Shaping a minibinder against a Bradyrhizobium DUF6894 protein

The target is a DUF6894 domain-containing protein from Bradyrhizobium, possibly just one domain of it. The site comprises an exposed β-strand and the face of a neighbouring helix, and the binder is a 93-residue miniprotein. All structures and effects on binding described here are computed, and none is measured.

Target sequence: MKRYYFDIRDGSHFIRDNEGAELSNIESAREEATTALSEMAREWVRGRPQHRMAVEVRDDHGPILEASFSFVIKACAT

Starting binder: RHVLEGSRDGRPASFDQIPVDALRLMRDLARLAADLRRDDGIPVASLEVRIRDRGHPVTLTARLADDDDEDDEDPFARAARLADERLREYEAR

The predicted pose of the binder on its target:
Amino acid sequence: MKRYYFDIRDGSHFIRDNEGAELSNIESAREEATTALSEMAREWVRGRPQHRMAVEVRDDHGPILEASFSFVIKACAT
Amino acid sequence: RHVLEGSRDGRPASFDQIPVDALRLMRDLARLAADLRRDDGIPVASLEVRIRDRGHPVTLTARLADDDDEDDEDPFARAARLADERLREYEAR
């Protein structure tokens, strides 16, 4: 078991995870990060104008993994 | 041409070279993109999913298809289905 931290980048906002979660290995942390990212996308993209997010995973030695998405929105003609 | 494309370390990659979690993320977000286009009228034109693990970036990209759609399926719904089919093949092994 290792403790991993899941920081969230949301456009210009950054949310540091000071609590973390104990997980078996980096593969488990990758799955948790991608699951969290998809769940947040459902809440945030539909209800807010942002269209990119990242989860940055850290352990006690620093950053180890990043999962992110970006929607490109085609602007309507003005 | 292709509605769903993958790359690994900046080179085109087949889906059997793409990690399961990247495929899962693309499936979920492509379904969301299709829902956003259908239900909310949000004109999503492309979706990029990236996982970077110790300097080995993997990217999946779904774009609006050209006008050669066979059955008028939303391009992002198609991308989600393709990713899900690959996940099922992976899990069957």

The binder's second strand pairs with the target's strand from Glu66 to Val72. Its first helix lies against target Leu37, Ser38, Ala41, Phe69 and Phe71, with salt bridges to target Arg30 and Arg46 at either end. Each candidate carries binder mutations and is compared with the parent sequence, the best design up to that point.

L29Y+P43Y+V44L is predicted to weaken binding sharply. Binder Leu29 rests on target Phe69, and the tyrosine reaches Leu37 as well, but binder Leu25 loses Leu37 and Ser38 while Leu32 loses Phe71. Positions 43 and 44 keep most of their contacts. The larger side chains may crowd the helix out of its seat, though the blame cannot be apportioned.

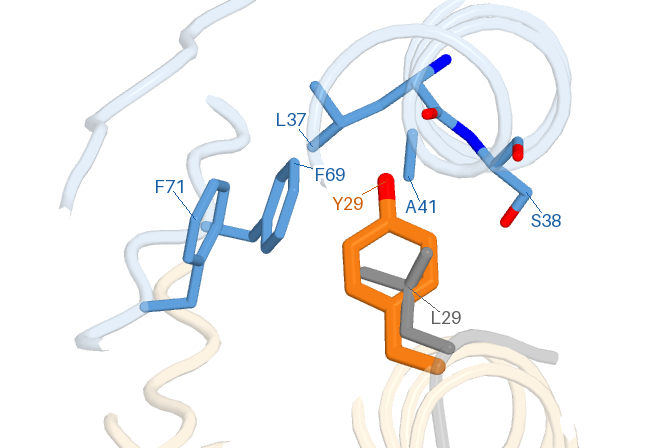
L29Y near target Leu37, Phe69 and Phe71, with the old side chain in gray, the new one in orange and target residues in blue. In every panel, a dashed line is a polar contact in that particular model; the text counts only contacts that most of the models share.

With R24M+A45F+L47R, predicted binding also falls steeply. Binder residue 24 has little contact in either form, and Phe45 keeps the alanine's partners. Arg47 still lies on target Phe71, but puts a charge where leucine offered a hydrophobic match, which is a plausible cost. Nearby, binder Pro43 loses its backbone hydrogen bond to target Lys74.

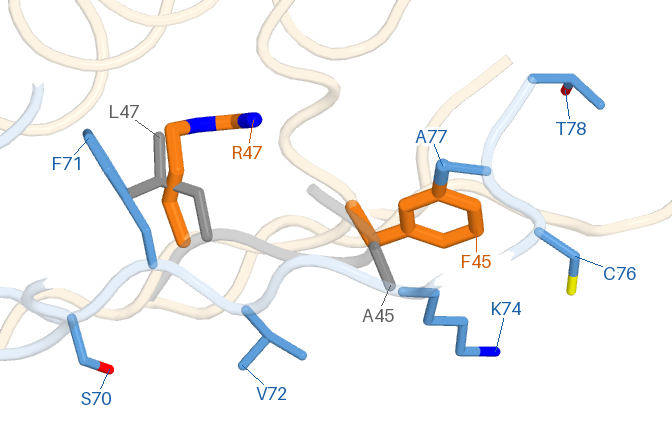
A45F and L47R beside target Phe71, Val72 and Lys74.

L32Y+S46P is predicted to weaken binding greatly. The tyrosine keeps target Ala41 and Arg42 but gives up the leucine's contact with Phe71. Proline has no amide hydrogen to donate, and the backbone bond between binder position 46 and target Val72 disappears. Either loss could matter.

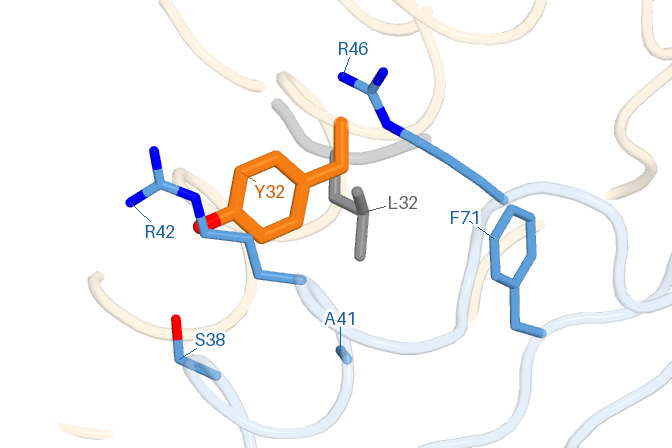
L32Y among target Ala41, Arg42 and Phe71.

R24Y+R52Q leaves predicted binding about where it was. Binder Arg24 only grazes target Glu31 in this model, and tyrosine finds no lasting partner. Position 52 holds target Glu66 through the backbone, which glutamine does equally well. The starting sequence remains the parent.

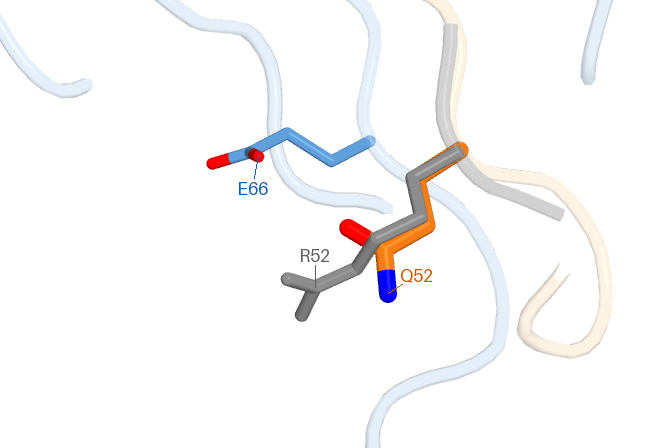
R52Q opposite target Glu66.

P43E+S46R+D53E is predicted to strengthen binding, and it becomes the parent sequence. Binder Glu53, a methylene longer than aspartate, retains the salt bridge to target Arg30 and the contact with Leu65, and now reaches Ile26. Binder Arg46 adds packing against target Val72 to its backbone bond. Glu43 lets go of target Ile73 but stays on Lys74, whose charge it may complement. The gain belongs to the three together.

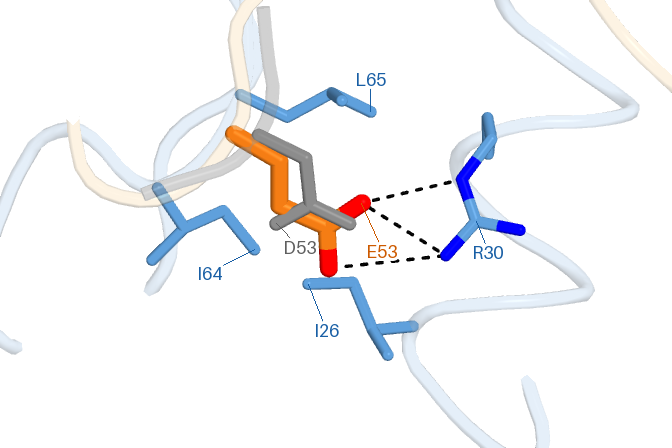
D53E with target Ile26, Arg30 and Leu65.

For L36P+I51E, the prediction is weaker binding. Binder Glu51 forms a salt bridge with target Arg30, but Asp21 loses its own, so the arginine has merely changed partners. Pro36 abandons the leucine's contacts with target Val45 and Arg46, and binder Asp40 loses its bridge to that arginine, perhaps because proline distorts the end of the helix.

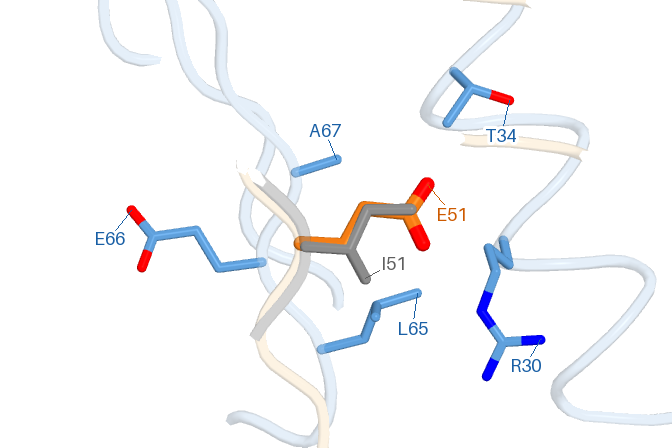
I51E near target Arg30 and Ala67.

A large predicted loss of binding follows L29M+L47Q+V49W. Binder residues 29 and 47 both leave target Phe71: the methionine lies on Ser38, Ala41 and Phe69, and the glutamine moves to Phe69. Trp49 also presses on Phe69, which valine hardly reached. Gathering around one ring apparently does not repay uncovering the other.

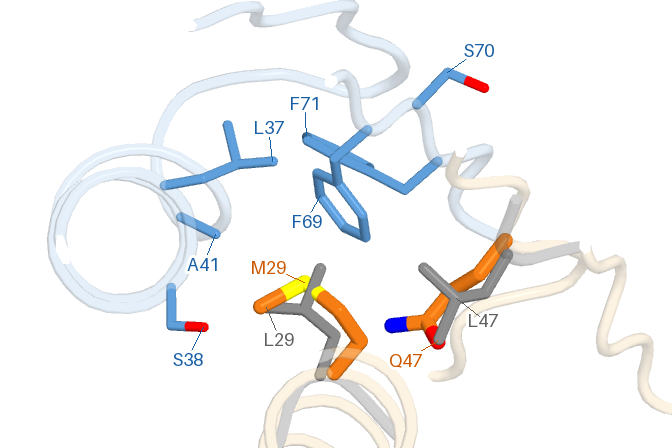
L29M and L47Q around target Phe69 and Phe71.

I42L+R52M makes no appreciable difference to predicted binding, and the parent stands. Binder Leu42 drops the isoleucine's contact with target Ile73, which suggests that contact is dispensable. Met52 preserves the backbone bond to target Glu66, as glutamine did, so side-chain identity seems to count for little there.

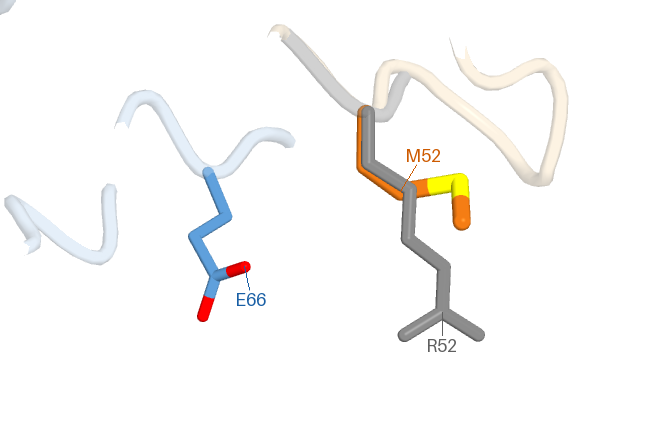
R52M opposite target Glu66.

D28E+E48V+E53K is predicted to weaken binding severely. Binder Glu28 gains a salt bridge to target Arg42, and Val48 keeps the backbone bond to Ser70. Lys53, however, forfeits both the bridge to target Arg30 and the packing on Ile26, and binder Ile51 slips off Arg30 too. Replacing an acid with a base beside that arginine is the likeliest cause.

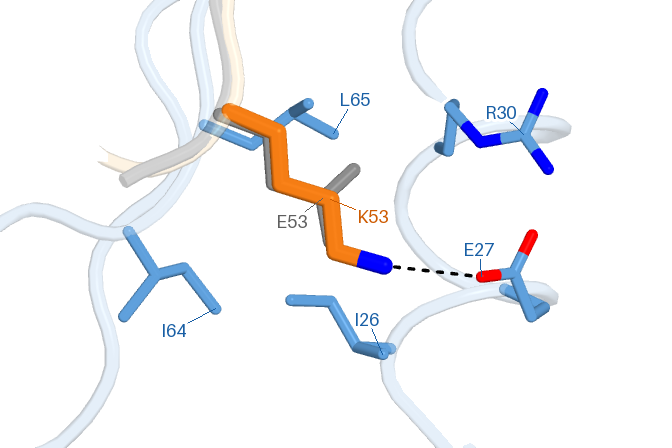
E53K near target Ile26, Arg30 and Leu65.

L25Y+R46W likewise gives much weaker predicted binding, and the binder shifts on the target. Binder Leu25 sits against target Thr34, Leu37 and Ser38, whereas the tyrosine ends up by Arg30 and Leu65. The strand slides out of register, with Trp46 bonding to target Ser70 instead of Val72 and Glu48 to Ser68 instead of Ser70. The original arrangement seems unable to accommodate both large rings.

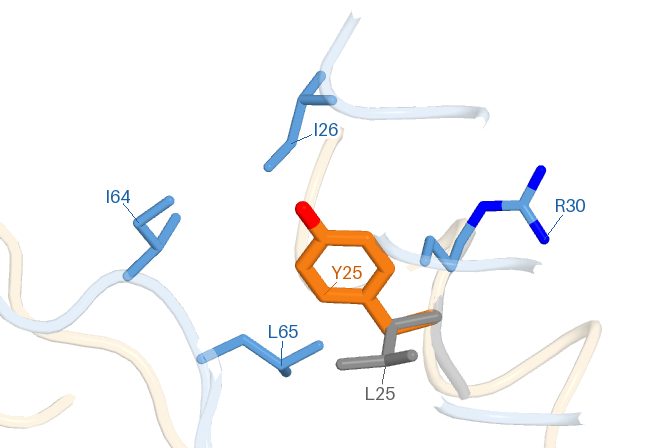
L25Y near target Arg30 and Leu65, with the old binder laid onto the new pose.

Predicted binding is essentially unchanged by A33M+I42T+E53D, so the parent is retained. Binder Met33 reaches target Phe71 better than alanine does, although Leu29 loses that contact, and Thr42 stays on Ile73. Asp53 keeps the salt bridge to target Arg30, while binder Arg54 takes over the contact with Ile26. Charge probably matters more than length at position 53, unless the other mutations mask a cost.

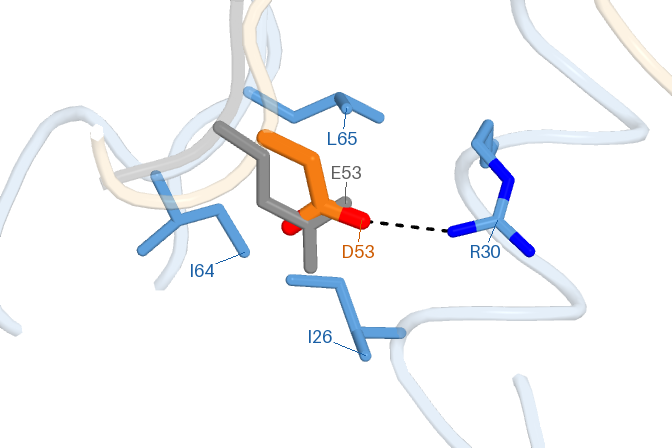
E53D beside target Ile26, Arg30 and Leu65.

D39R+R86Q is predicted to strengthen binding and is carried forward as the new parent sequence. Binder position 39 is in the first helix and position 86 in the second, and neither touches the target consistently before or after mutation. The contacts do not explain this gain.

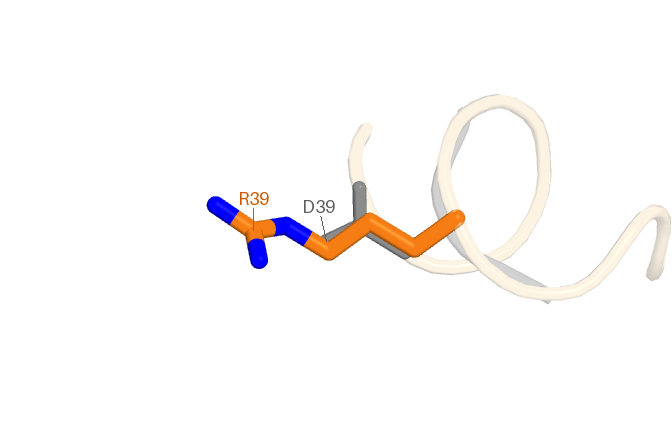
D39R, with no target residue close enough to be drawn.

D28S+R46K+R50W brings a steep drop in predicted binding. In the new parent, binder Asp28 hydrogen-bonds to target Ser38, and the shorter serine scarcely reaches it. Lys46 keeps the arginine's contacts with target Val72, while Trp50 adds packing and a hydrogen bond to Ser68. The lost Ser38 bond may contribute, but the contacts hardly account for so large an effect.

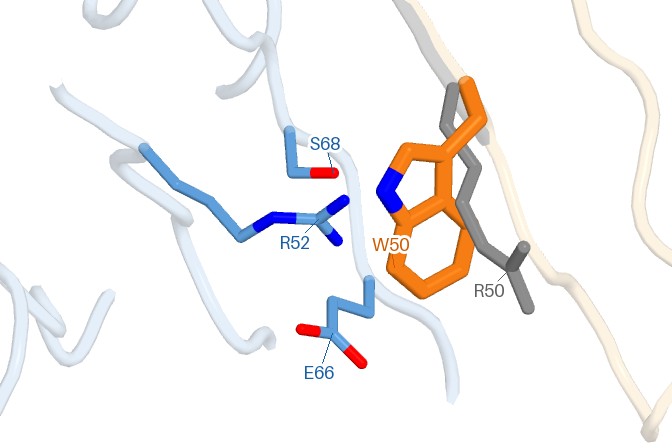
R50W with target Arg52, Glu66 and Ser68.

E43D+A45S is about neutral for predicted binding and is not kept. Binder Asp43 holds target Lys74 just as glutamate does. Ser45 retains the backbone bond to target Val72 and adds a side-chain hydrogen bond to the same residue, trading packing on Val72 for packing on Lys74. This end of the strand seems tolerant of modest changes.

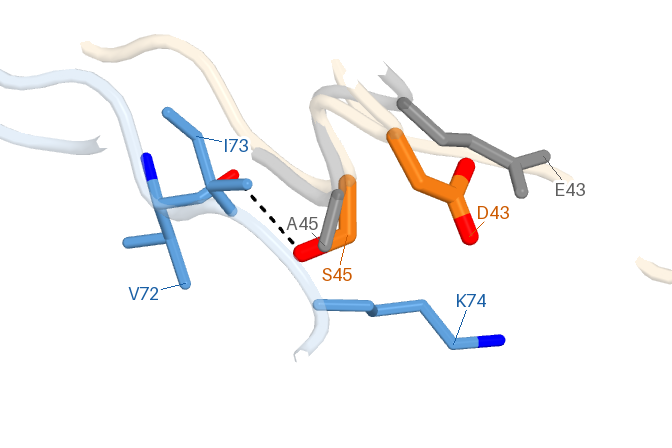
E43D and A45S along target Val72, Ile73 and Lys74.

D21S+L47F+V49P is predicted to weaken binding by a wide margin. Binder Ser21 cannot replace the aspartate's salt bridge to target Arg30, and it loses Glu31 and Thr34 as well. Phe47 stays on target Phe71, and Pro49, like valine, only skims Ser68 and Phe69. The missing bridge is the clearest change, although extra bulk at 47 or a proline within the strand could also hurt.

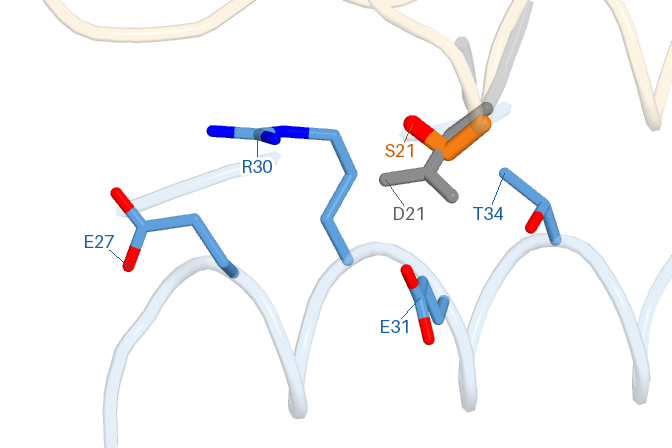
D21S near target Arg30, Glu31 and Thr34.

Binding is predicted to weaken with L25Y+R46Q. Binder Gln46 preserves the contacts with target Val72, and this time Tyr25 stays on Thr34 and Leu37, hydrogen-bonding to the backbone of Ser68 and Phe69. Yet it leaves Ser38, binder Asp28 loses its bond to that serine, and Asp21 comes away from Glu31 and Thr34. As before, tyrosine appears to fit less well than leucine.

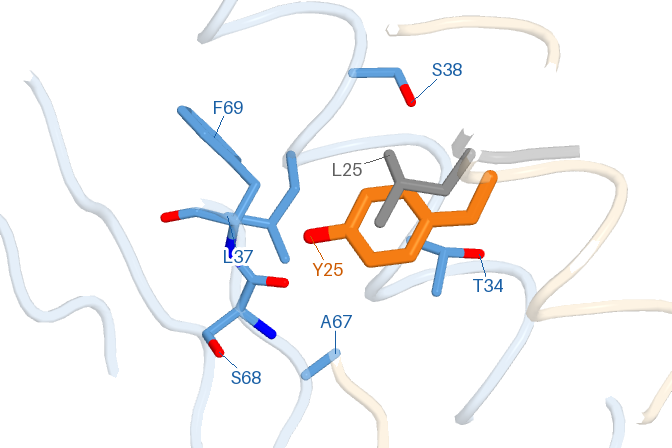
L25Y among target Thr34, Leu37, Ser68 and Phe69.

A33G+D40E has little effect on predicted binding, leaving the parent in place. Binder position 33 only brushes target Phe71, whether alanine or glycine. Glu40 fails to maintain the aspartate's salt bridge to target Arg46, which suggests that this peripheral pair contributes little.

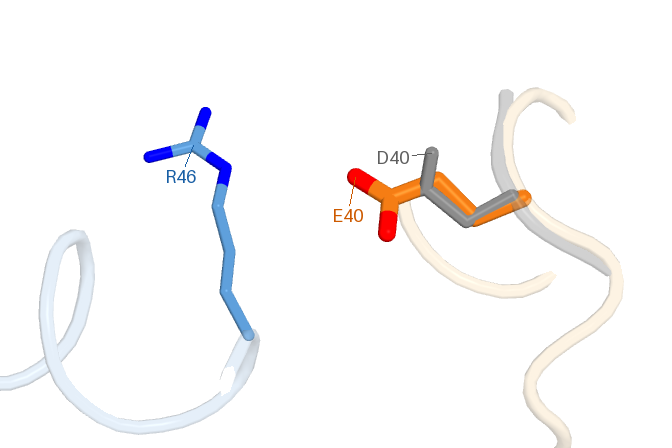
D40E beside target Arg46.

R24K+E53H+L64M is predicted to weaken binding. Binder Arg24 bridges to target Glu31 in this parent, and lysine does not, while Met64 keeps the leucine's contact with target Lys74. His53 lies on target Ile64 and Leu65 but loses Ile26 and the bridge to Arg30, and binder Ile51 again leaves that arginine. Since position 24 accepted tyrosine earlier, losing the acid at 53 is the more probable explanation.

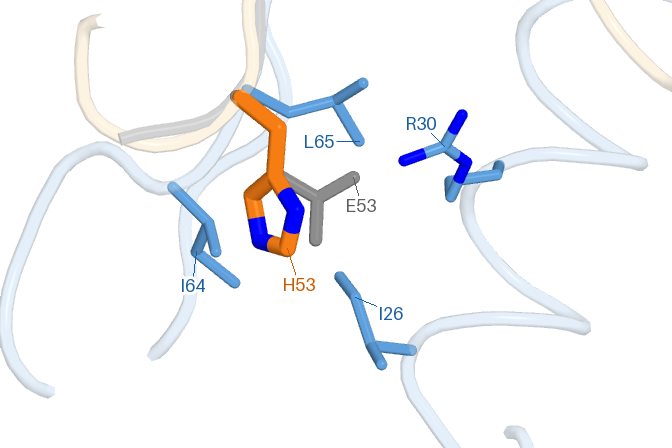
E53H with target Ile26, Arg30, Ile64 and Leu65.

The best design overall is the starting binder with P43E+S46R+D53E and D39R+R86Q. It is predicted to bind more strongly than the start, and its interface is modelled with confidence.

Final binder: RHVLEGSRDGRPASFDQIPVDALRLMRDLARLAADLRRRDGIEVARLEVRIRERGHPVTLTARLADDDDEDDEDPFARAARLADEQLREYEAR

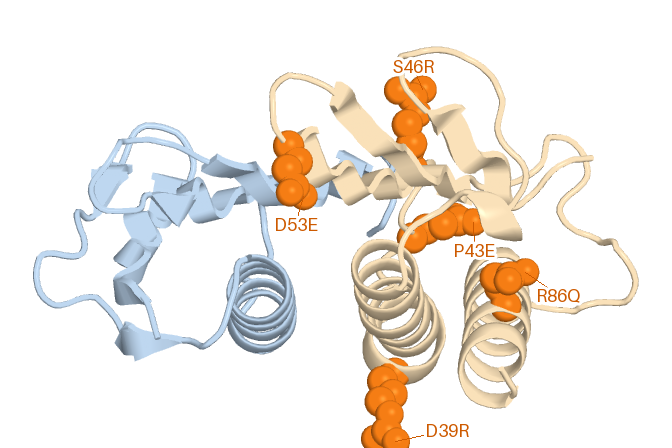
The whole final complex, with the target in pale blue, the binder in pale orange and the side chains that differ from the start as orange spheres.

The predictions favor a binder that pairs in register with the target's strand, with binder residues 43, 45, 46, 48, 50 and 52 making backbone bonds along the stretch from Lys74 to Glu66. Side chains are fairly free at 52, and the best design has an acid at 43 and arginine at 46. Proline or tryptophan at 46 accompanies broken or shifted pairing.

Between the target's helix and strand, the predictions favor medium-sized aliphatic side chains: binder Leu25 against Thr34, Leu37 and Ser38, and Leu29, Leu32 and Leu47 around Phe69 and Phe71. Every candidate that replaces one of these leucines does worse, though always in the company of other mutations. Aromatic or polar replacements look best avoided, even when they add contacts.

Around target Arg30, the models prefer acids at binder positions 21 and 53, with aspartate or glutamate acceptable at 53 and isoleucine retained at 51. Binder Asp28 is probably worth keeping for its bond to target Ser38, whereas positions 33, 40 and 42 appear forgiving. Above all, the predictions favor preserving the strand register, the leucine packing and the negative charge beside target Arg30.